# A nanobody against a bacterial aminoacyl-tRNA hydrolase

How does a binder grip a surface that mixes oily side chains, polar groups and bare backbone? Burying hydrocarbon is favorable, but any polar group that gives up its water needs a new partner. The site here, on an aminoacyl-tRNA hydrolase from the Terrabacteria group, poses this problem across helices and neighboring strands.

The target sequence: MYAYVLVRTDISLAQQIVQVGHACLEAGRWFVWPDTPCNLVVLSVANVSDLQAAIERIQLAEVRIALFYEPDHQLGLTAACTEPISGAFRRLFRRFPLWNTDGASSARGPPHPVFS

The starting nanobody: QVQLVESGGGLVQAGGSLRLSCAASESLSSIFSMGWFRQAPGPEREFVATIFIDTGDTYYRNSVKGRFTISRDNAKNTVYLQMNNMKPEDTAVYYCAALAIRRGRGSVLPRYWGQGTQVTVSS

Predicted structure:
Amino acid sequence: MYAYVLVRTDISLAQQIVQVGHACLEAGRWFVWPDTPCNLVVLSVANVSDLQAAIERIQLAEVRIALFYEPDHQLGLTAACTEPISGAFRRLFRRFPLWNTDGASSARGPPHPVFS
Amino acid sequence: QVQLVESGGGLVQAGGSLRLSCAASESLSSIFSMGWFRQAPGPEREFVATIFIDTGDTYYRNSVKGRFTISRDNAKNTVYLQMNNMKPEDTAVYYCAALAIRRGRGSVLPRYWGQGTQVTVSS
Repeated sequence: MYAYVLVRTDISLAQQIVQVGHACLEAGRWFVWPDTPCNLVVLSVANVSDLQAAIERIQLAEVRIALFYEPDHQLGLTAACTEPISGAFRRLFRRFPLWNTDGASSARGPPHPVFS
Repeated sequence: QVQLVESGGGLVQAGGSLRLSCAASESLSSIFSMGWFRQAPGPEREFVATIFIDTGDTYYRNSVKGRFTISRDNAKNTVYLQMNNMKPEDTAVYYCAALAIRRGRGSVLPRYWGQGTQVTVSS
């Protein structure tokens, strides 16, 4: 079983960590979790428009998703976390880069030479 | 708890136009997205168009791009579907649908449906 978190990367790194936490807490309130450990995958989206489009697409596929709206700092919709899923439903999430500190979507090119 | 009322359906000739309306019982600010699905004879409703209320961004089924336009009037709590250059395959019952949000820190998106309006395109 896998739960997928989508977090905006156009907010500070510290906020990204906090907002992932909030989205997971919301998913924990709304969904039934398996007795065995559920895998958690954190994915990146560039901005609020991409997050909204992802949420709509996930809902169209009949996967439930919990949203988090952050009122502090006028951040708004920052993250979302799915119910636990398995099997073919997981293919919906292959299009999103894994979250990392380097902005994962931009890290796909060959290594660059170091210049000074 | 969100009530949606469709209007504007009817009979139109191929190549013609219709405009559907969907009025929401509450402010659009409590809605994540609002849009249209359709059901031809058969079991499946298919996605047609959606508008994201916060951003105004729109999303369309490929077969209707360039022919259909979704828009909103926040003052009237209403979403419109302008359907141009209609084809016989557009014949269906059209349903307004909304993903509501609860105001606050977190929410789940319950989906609400209208009762549907018949659209028939004669060749």

Numbering runs sequentially along each chain, without an antibody scheme. However plausible, all structures and binding effects here are predictions, not measurements.

At the start, the binder's CDR1 and CDR2 loops meet the target helix bearing Gln52 and Glu56, while CDR3 reaches the strand bearing Leu67 and Tyr69. Each round mutates the baseline, the best design so far, and is compared with it.

## CDR3 between helix and strand

Are I101L, R102L, S107L and P110A likely to make the binder stickier toward the target? Yes, likely much stickier. Within CDR3, Ser107 only brushes the target, whereas Leu107 forms a backbone-to-backbone hydrogen bond with the target's Leu67. The binder gives up Ile101's packing on target Tyr69 and Arg102's faint contact with Trp30, while its new Ala110 grazes Gln59. Its Thr55, Leu99 and Arg111 gain packing on target Gln52, Glu56 and Leu60, respectively.

The loop may be settling better against the strand, though no single mutation can take the credit. All four enter the baseline.

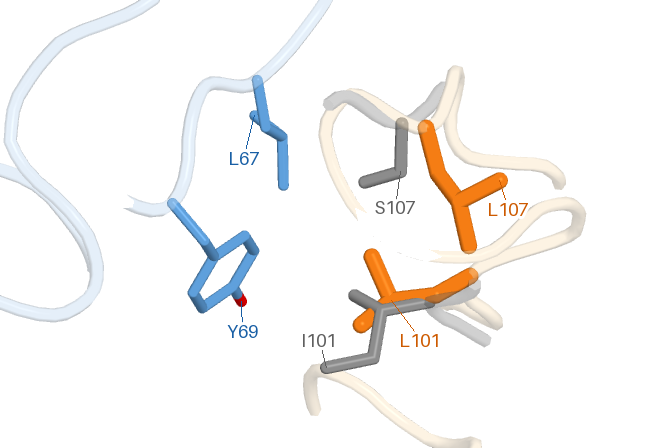
S107L and I101L near target Leu67 and Tyr69, with old side chains gray, new ones orange and target residues blue. Dashes in these pictures mark polar contacts in a single prediction; the discussion ignores those that don't recur across predictions.

Does the variant with T55V, L99I, L101I and L109T represent a predicted improvement in binding? No, a large regression, with no reliable placement on the target. The binder's Thr55 hydrogen-bonds to target Gln52, which valine, similar in shape but lacking a hydroxyl, cannot do. Branching near the backbone may also disturb how binder position 99 packs on target Glu56 and Gln59, and 109 on Leu67. The baseline stands.

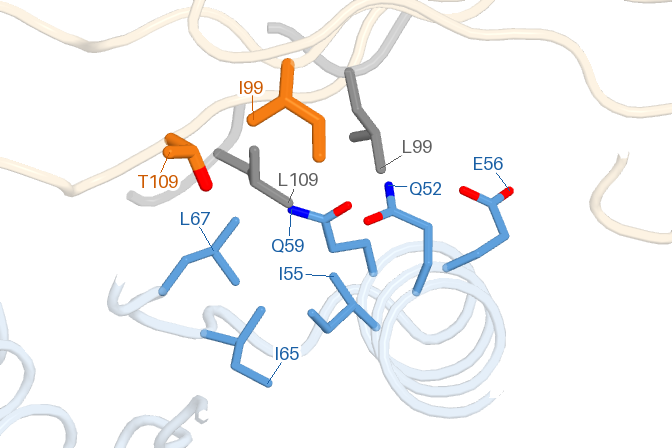
L109T and L99I beside target Glu56, Gln59 and Leu67.

Would F52T, G106M and R111N likely compromise the binder's hold? Yes, likely severely, and the modelled arrangement becomes uncertain. The binder's Phe52, in CDR2, lies across target Gln52, Ala53 and Glu56, and its Arg111, in CDR3, forms a salt bridge with Glu56. Threonine covers less surface and asparagine has no charge, so either loss could contribute, as could added bulk at 106 near target Trp30.

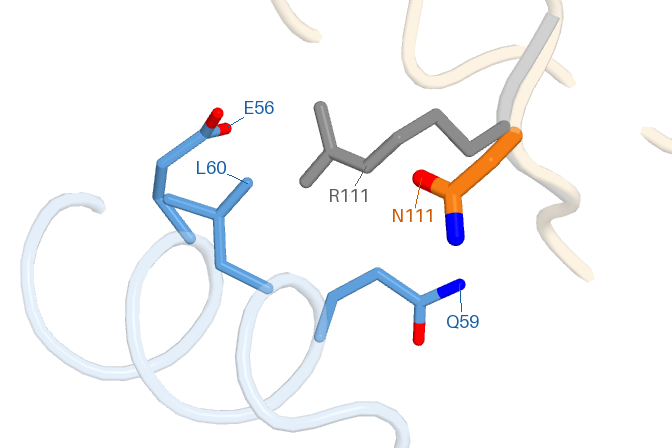
R111N overlaid on the baseline pose, with target Glu56, Gln59 and Leu60.

What is the predicted consequence of R105G for target engagement? Probably weaker engagement. The binder's Arg105 has no lasting target contact in the baseline, and Gly105 merely skims target Trp30, so contacts do not explain the decline. Glycine may make CDR3 more flexible and costlier to order. Arginine stays.

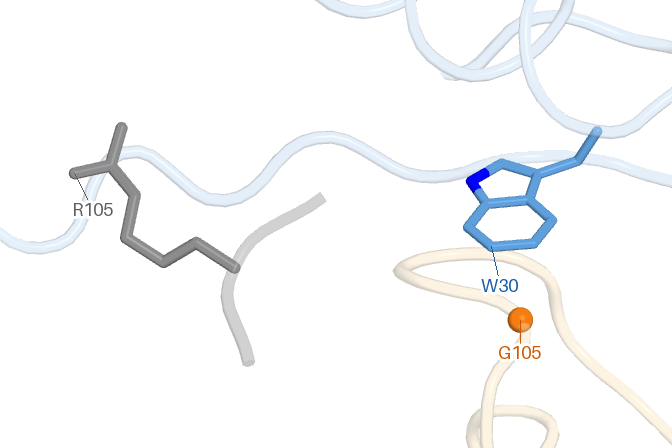
R105G near target Trp30, with the old binder overlaid on the new pose.

Are L99F, L109Q, A110R and R111L likely to make the binder stickier? No, likely far less sticky, with no dependable bound structure. The binder's arginine effectively shifts from 111 to 110, a position that only grazes target Gln59, and may no longer reach Glu56. Its position 109 also turns polar against the target's oily Leu67, while 99 grows bulkier against the helix.

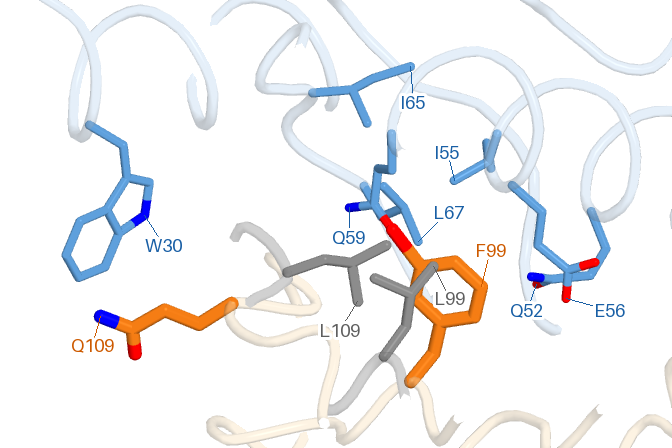
L109Q and L99F among target Glu56, Gln59, Ile65 and Leu67.

## The helix face around the target's Gln52 and Glu56

Does the F32L, F52L, Y59H and R111I variant improve modelled binding? No, it is a steep regression, and its position on the target is unresolved. The binder's Phe32, in CDR1, packs against target Gln52, Ile55, Leu67 and Leu77, spanning helix and strands. Leucine keeps the oiliness at binder positions 32 and 52 but lacks a broad, flat face. The salt bridge is removed too, so the rings' share of the loss is unknown.

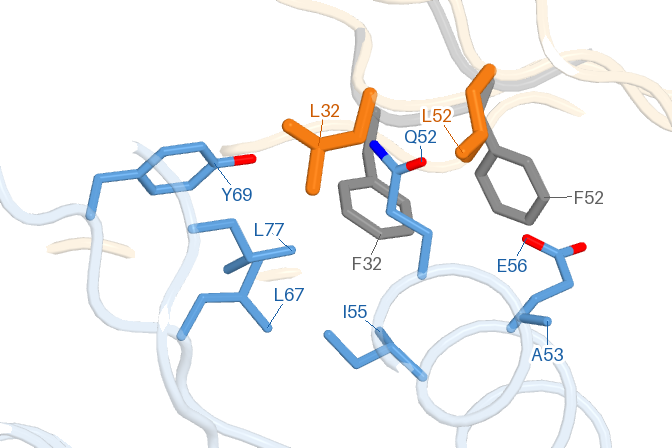
F32L and F52L overlaid on the baseline pose, with target Gln52, Ile55, Glu56 and Leu67.

Would S33N, T50L, Y59K and G106S likely compromise the hold? Yes, likely badly; no convincing complex emerges. The binder's Ser33 hydrogen-bonds to target Glu56, and its Thr50 sits lightly against the same residue. Larger side chains at both might crowd that carboxylate. Binder Tyr59 and Gly106 make only marginal contacts, but their replacements cannot be ruled out as causes.

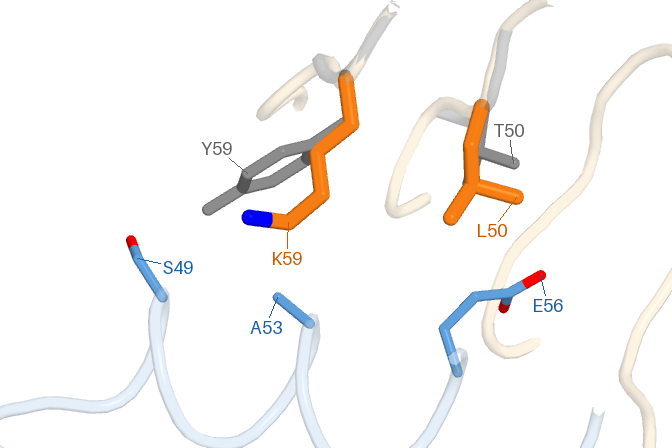
Y59K and T50L overlaid on the baseline pose, with target Ser49, Ala53 and Glu56.

What do F32I, D57S and L101R predict for engagement? Probably much weaker engagement, without a well-defined pose. The binder's Asp57, in CDR2, hydrogen-bonds to target Ser49, and the shorter, neutral serine may not manage this. Isoleucine probably covers less of the patch under binder Phe32, while Leu101 has no stable target contact to lose.

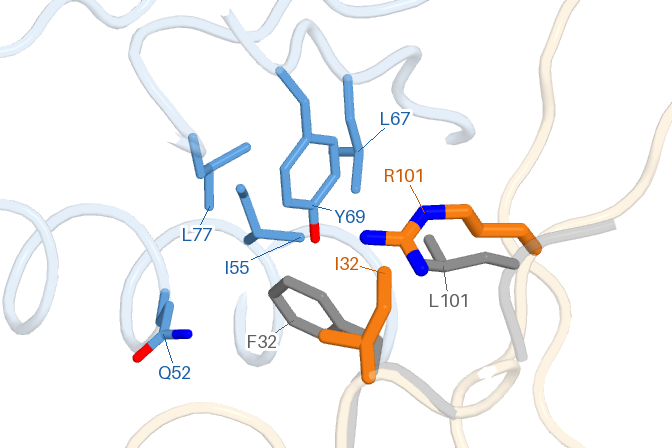
F32I and L101R overlaid on the baseline pose, with target Ile55, Leu67, Tyr69 and Leu77.

Are S33T, L109F and R111S likely to make the binder stickier? No, likely far less sticky, and the docking is unreliable. Both of the binder's polar partners for target Glu56 change: Thr33 keeps a hydroxyl but adds a methyl, and Ser111 cannot form a salt bridge. A ring at binder position 109 may also be too large beside target Leu67.

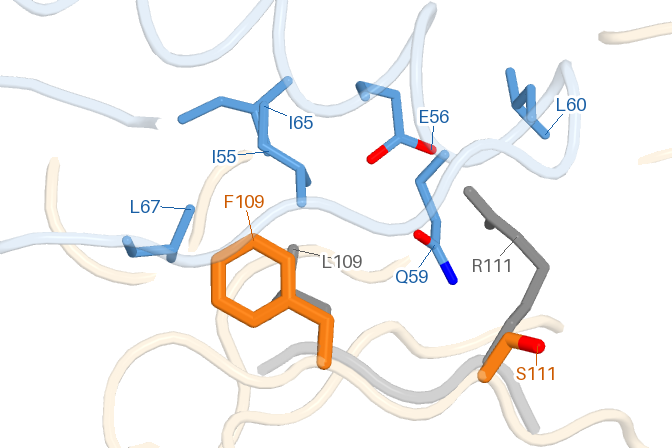
L109F and R111S overlaid on the baseline pose, with target Glu56, Leu60 and Leu67.

Does the F52W, Y59R and R111K variant represent a predicted improvement? No, a large regression, with no trustworthy pose. The binder keeps an aromatic at 52 and a positive charge at 111, but chemical class alone may not be enough. Tryptophan needs more room against the helix, and lysine lacks arginine's forked hydrogen bonding to target Glu56. The new charge at binder position 59 could matter as well.

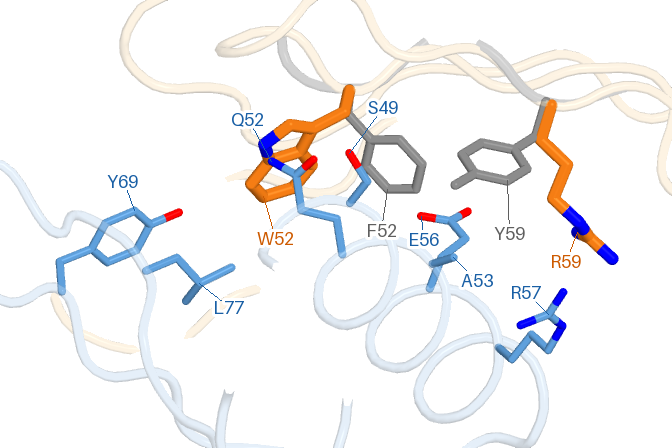
F52W and Y59R overlaid on the baseline pose, with target Ser49, Gln52, Ala53 and Glu56.

Would F52Y, Y59L and G106L likely compromise the hold? Yes, likely compromising it, though the binder still docks. Its Tyr52 packs only on target Gln52, losing the phenylalanine's contacts with Ala53 and Glu56. Binder Leu59 and Leu106 gain packing on target Phe115 and Trp30, respectively. These peripheral gains apparently fail to offset the cost, which may lie in poorer coverage of the helix.

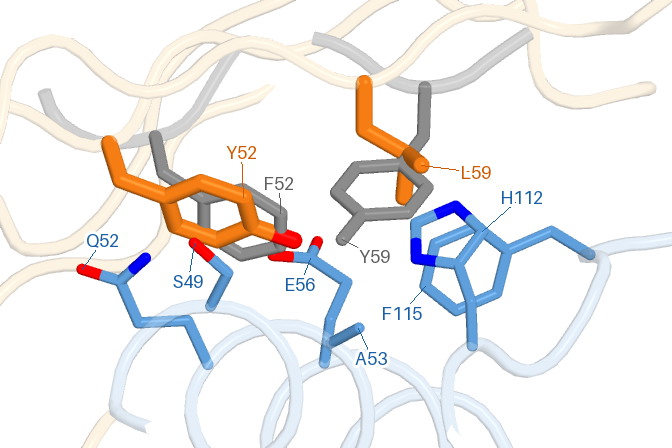
F52Y and Y59L with target Gln52, Ala53, Glu56 and Phe115.

## The middle of CDR3 and the aromatic contacts

What is the predicted consequence of R103T? Probably much weaker engagement, with no settled binding position. The binder's Arg103 makes no persistent target contact, so the contacts offer no explanation. The loop's shape or charge may depend on it.

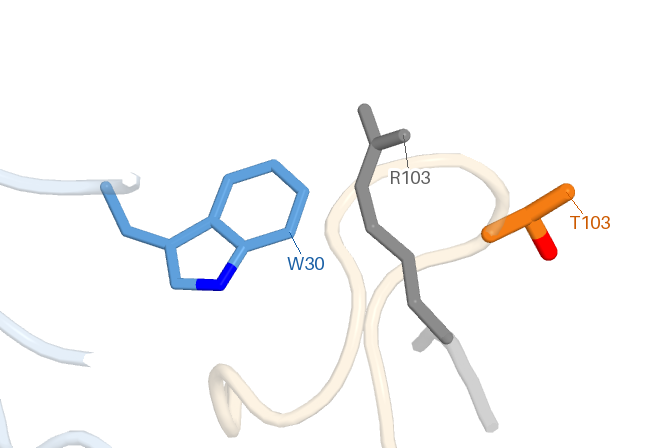
R103T overlaid on the baseline pose, with target Trp30.

Are F32V, S33T, T50I and R103V likely to make the binder stickier? No, likely far less sticky, and the complex is poorly defined. Valine offers much less surface than binder Phe32 to target Ile55, Leu67 and Leu77, while binder positions 33 and 50 both grow beside target Glu56. Replacing Arg103 was costly alone in the previous round's prediction, so it might account for much of this result.

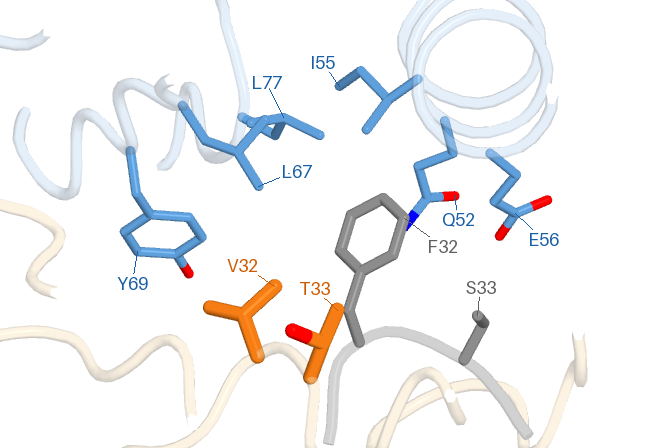
F32V and S33T with target Ile55, Glu56, Leu67 and Leu77.

Does the F32I, L102E and L107S variant improve predicted binding? No, it regresses sharply and finds no credible pose. The binder loses its Phe32 ring and gains a negative charge at 102, which has no regular target contact. Its Leu107 bonds to target Leu67 through the backbone, so serine could in principle do the same, but it hardly touched that residue in the starting design.

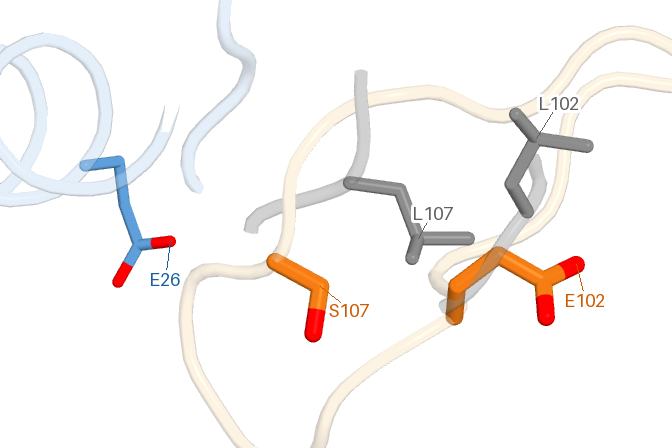
L107S and L102E with target Glu26.

Would F32Y, F52L, L99Y and L109I likely compromise the hold? Yes, likely severely, leaving the placement in doubt. Tyrosine keeps the ring at binder position 32 but may push a hydroxyl into the oily patch around target Leu67 and Leu77. The binder also loses its ring at 52 and reshapes two CDR3 packing contacts, so the cause cannot be isolated.

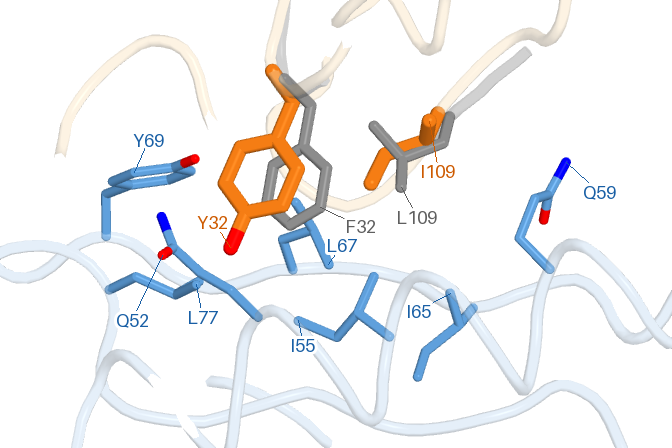
F32Y and L109I overlaid on the baseline pose, with target Ile55, Ile65, Leu67 and Leu77.

What does F52H predict for engagement? Probably far weaker engagement, with no clear bound arrangement. This lone mutation shows that binder position 52 matters in itself. Histidine is flat but smaller and more polar, so it probably suits the methyl of target Ala53 and the hydrocarbon stems of Gln52 and Glu56 less well than phenylalanine.

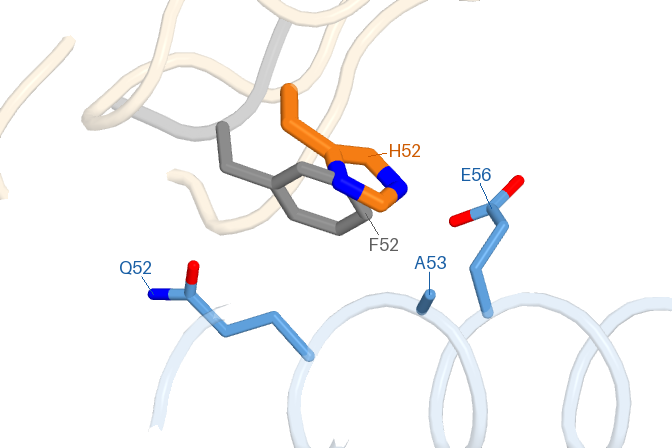
F52H against target Gln52, Ala53 and Glu56.

Are F52V, D54T, T55K and A110Y likely to make the binder stickier? No, likely much less sticky, and no pose can be trusted. The binder loses both the Phe52 ring and Thr55, which packs on target Val48 and Gln52 and hydrogen-bonds to the latter. A long, charged lysine seems a poor substitute for that compact fit. Binder Asp54 and Ala110 make only glancing contacts.

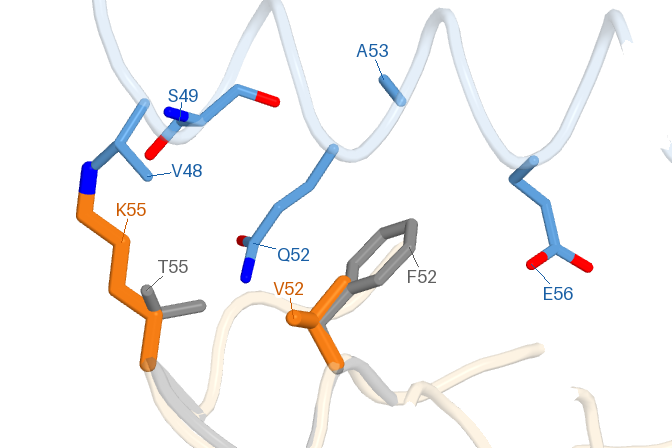
T55K and F52V overlaid on the baseline pose, with target Val48, Gln52, Ala53 and Glu56.

## The strand edge and the interface rim

Does the L109A variant represent a predicted improvement in binding? Yes, an improvement. The binder trades Leu109's packing on target Leu67 for a backbone-to-backbone hydrogen bond between Ala109 and target Ile65. Its Val108 now packs on target Ala66, its Arg105 packs on Arg29, and its Leu107 gains a backbone hydrogen bond to Glu26.

A small side chain probably lets CDR3 lie closer along the strand. Earlier substitutions here were all larger than alanine, though none was tried alone. L109A joins the baseline.

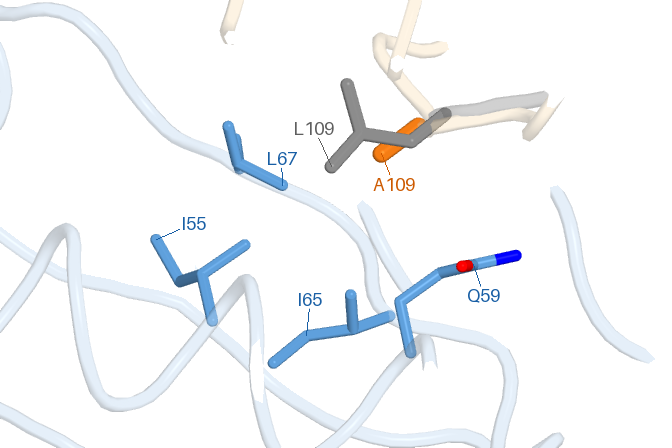
L109A with target Gln59, Ile65 and Leu67.

Would S30D, I31L and Y59N likely compromise the hold? Unlikely; the hold would probably tighten. Binder positions 30 and 31 have no sustained target contact before or after, and Asn59 just grazes target Ala53, where tyrosine also grazed Ser49.

The larger changes lie elsewhere. Binder Asp57 adds a hydrogen bond to target Gln52, Gly106 takes over the backbone bond to target Leu67 from Leu107, and Leu107 packs on target Phe31. The binder's new contacts with Arg29 and Glu26 disappear. The benefit seems indirect and cannot be assigned to one mutation; all three are kept.

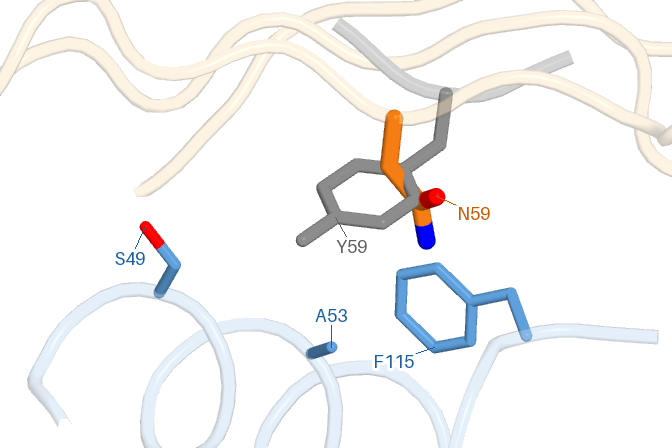
Y59N with target Ser49, Ala53 and Phe115.

## The whole interface

The best design carries S30D, I31L, Y59N, I101L, R102L, S107L, L109A and P110A. It is predicted to bind far better than the starting nanobody, with a confidently modelled interface.

Its sequence: QVQLVESGGGLVQAGGSLRLSCAASESLSDLFSMGWFRQAPGPEREFVATIFIDTGDTNYRNSVKGRFTISRDNAKNTVYLQMNNMKPEDTAVYYCAALALLRGRGLVAARYWGQGTQVTVSS

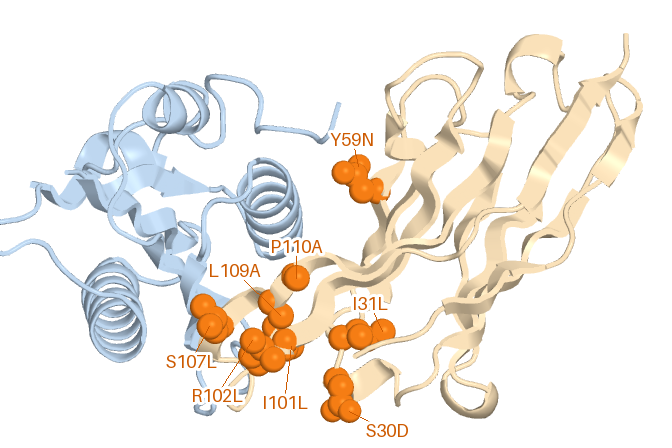
The final complex, with the target pale blue, the binder pale orange and side chains that differ from the start as orange spheres.

The predictions favor phenylalanine at binder position 52, against the target helix, and at 32, over target Ile55, Leu67 and Leu77. They favor Ser33 and Arg111 as partners for target Glu56, and Thr55 and Asp57 for hydrogen bonds around target Gln52 and Ser49. Binder Phe37 and Leu99 add hydrophobic packing on target Leu60 and Gln59. Of these positions, only 52 is tested alone, and 37 is never varied.

Along the strand, the predictions favor a small alanine at binder position 109 and a CDR3 that pairs through its backbone: in the final model, Gly106 bonds to target Leu67 and Val108 to Ile65, while Leu107 packs on target Phe31. They argue against shrinking the two rings or making them polar, crowding target Glu56 or removing its salt bridge, and treating binder Arg103 and Arg105 as expendable because they lack steady contacts.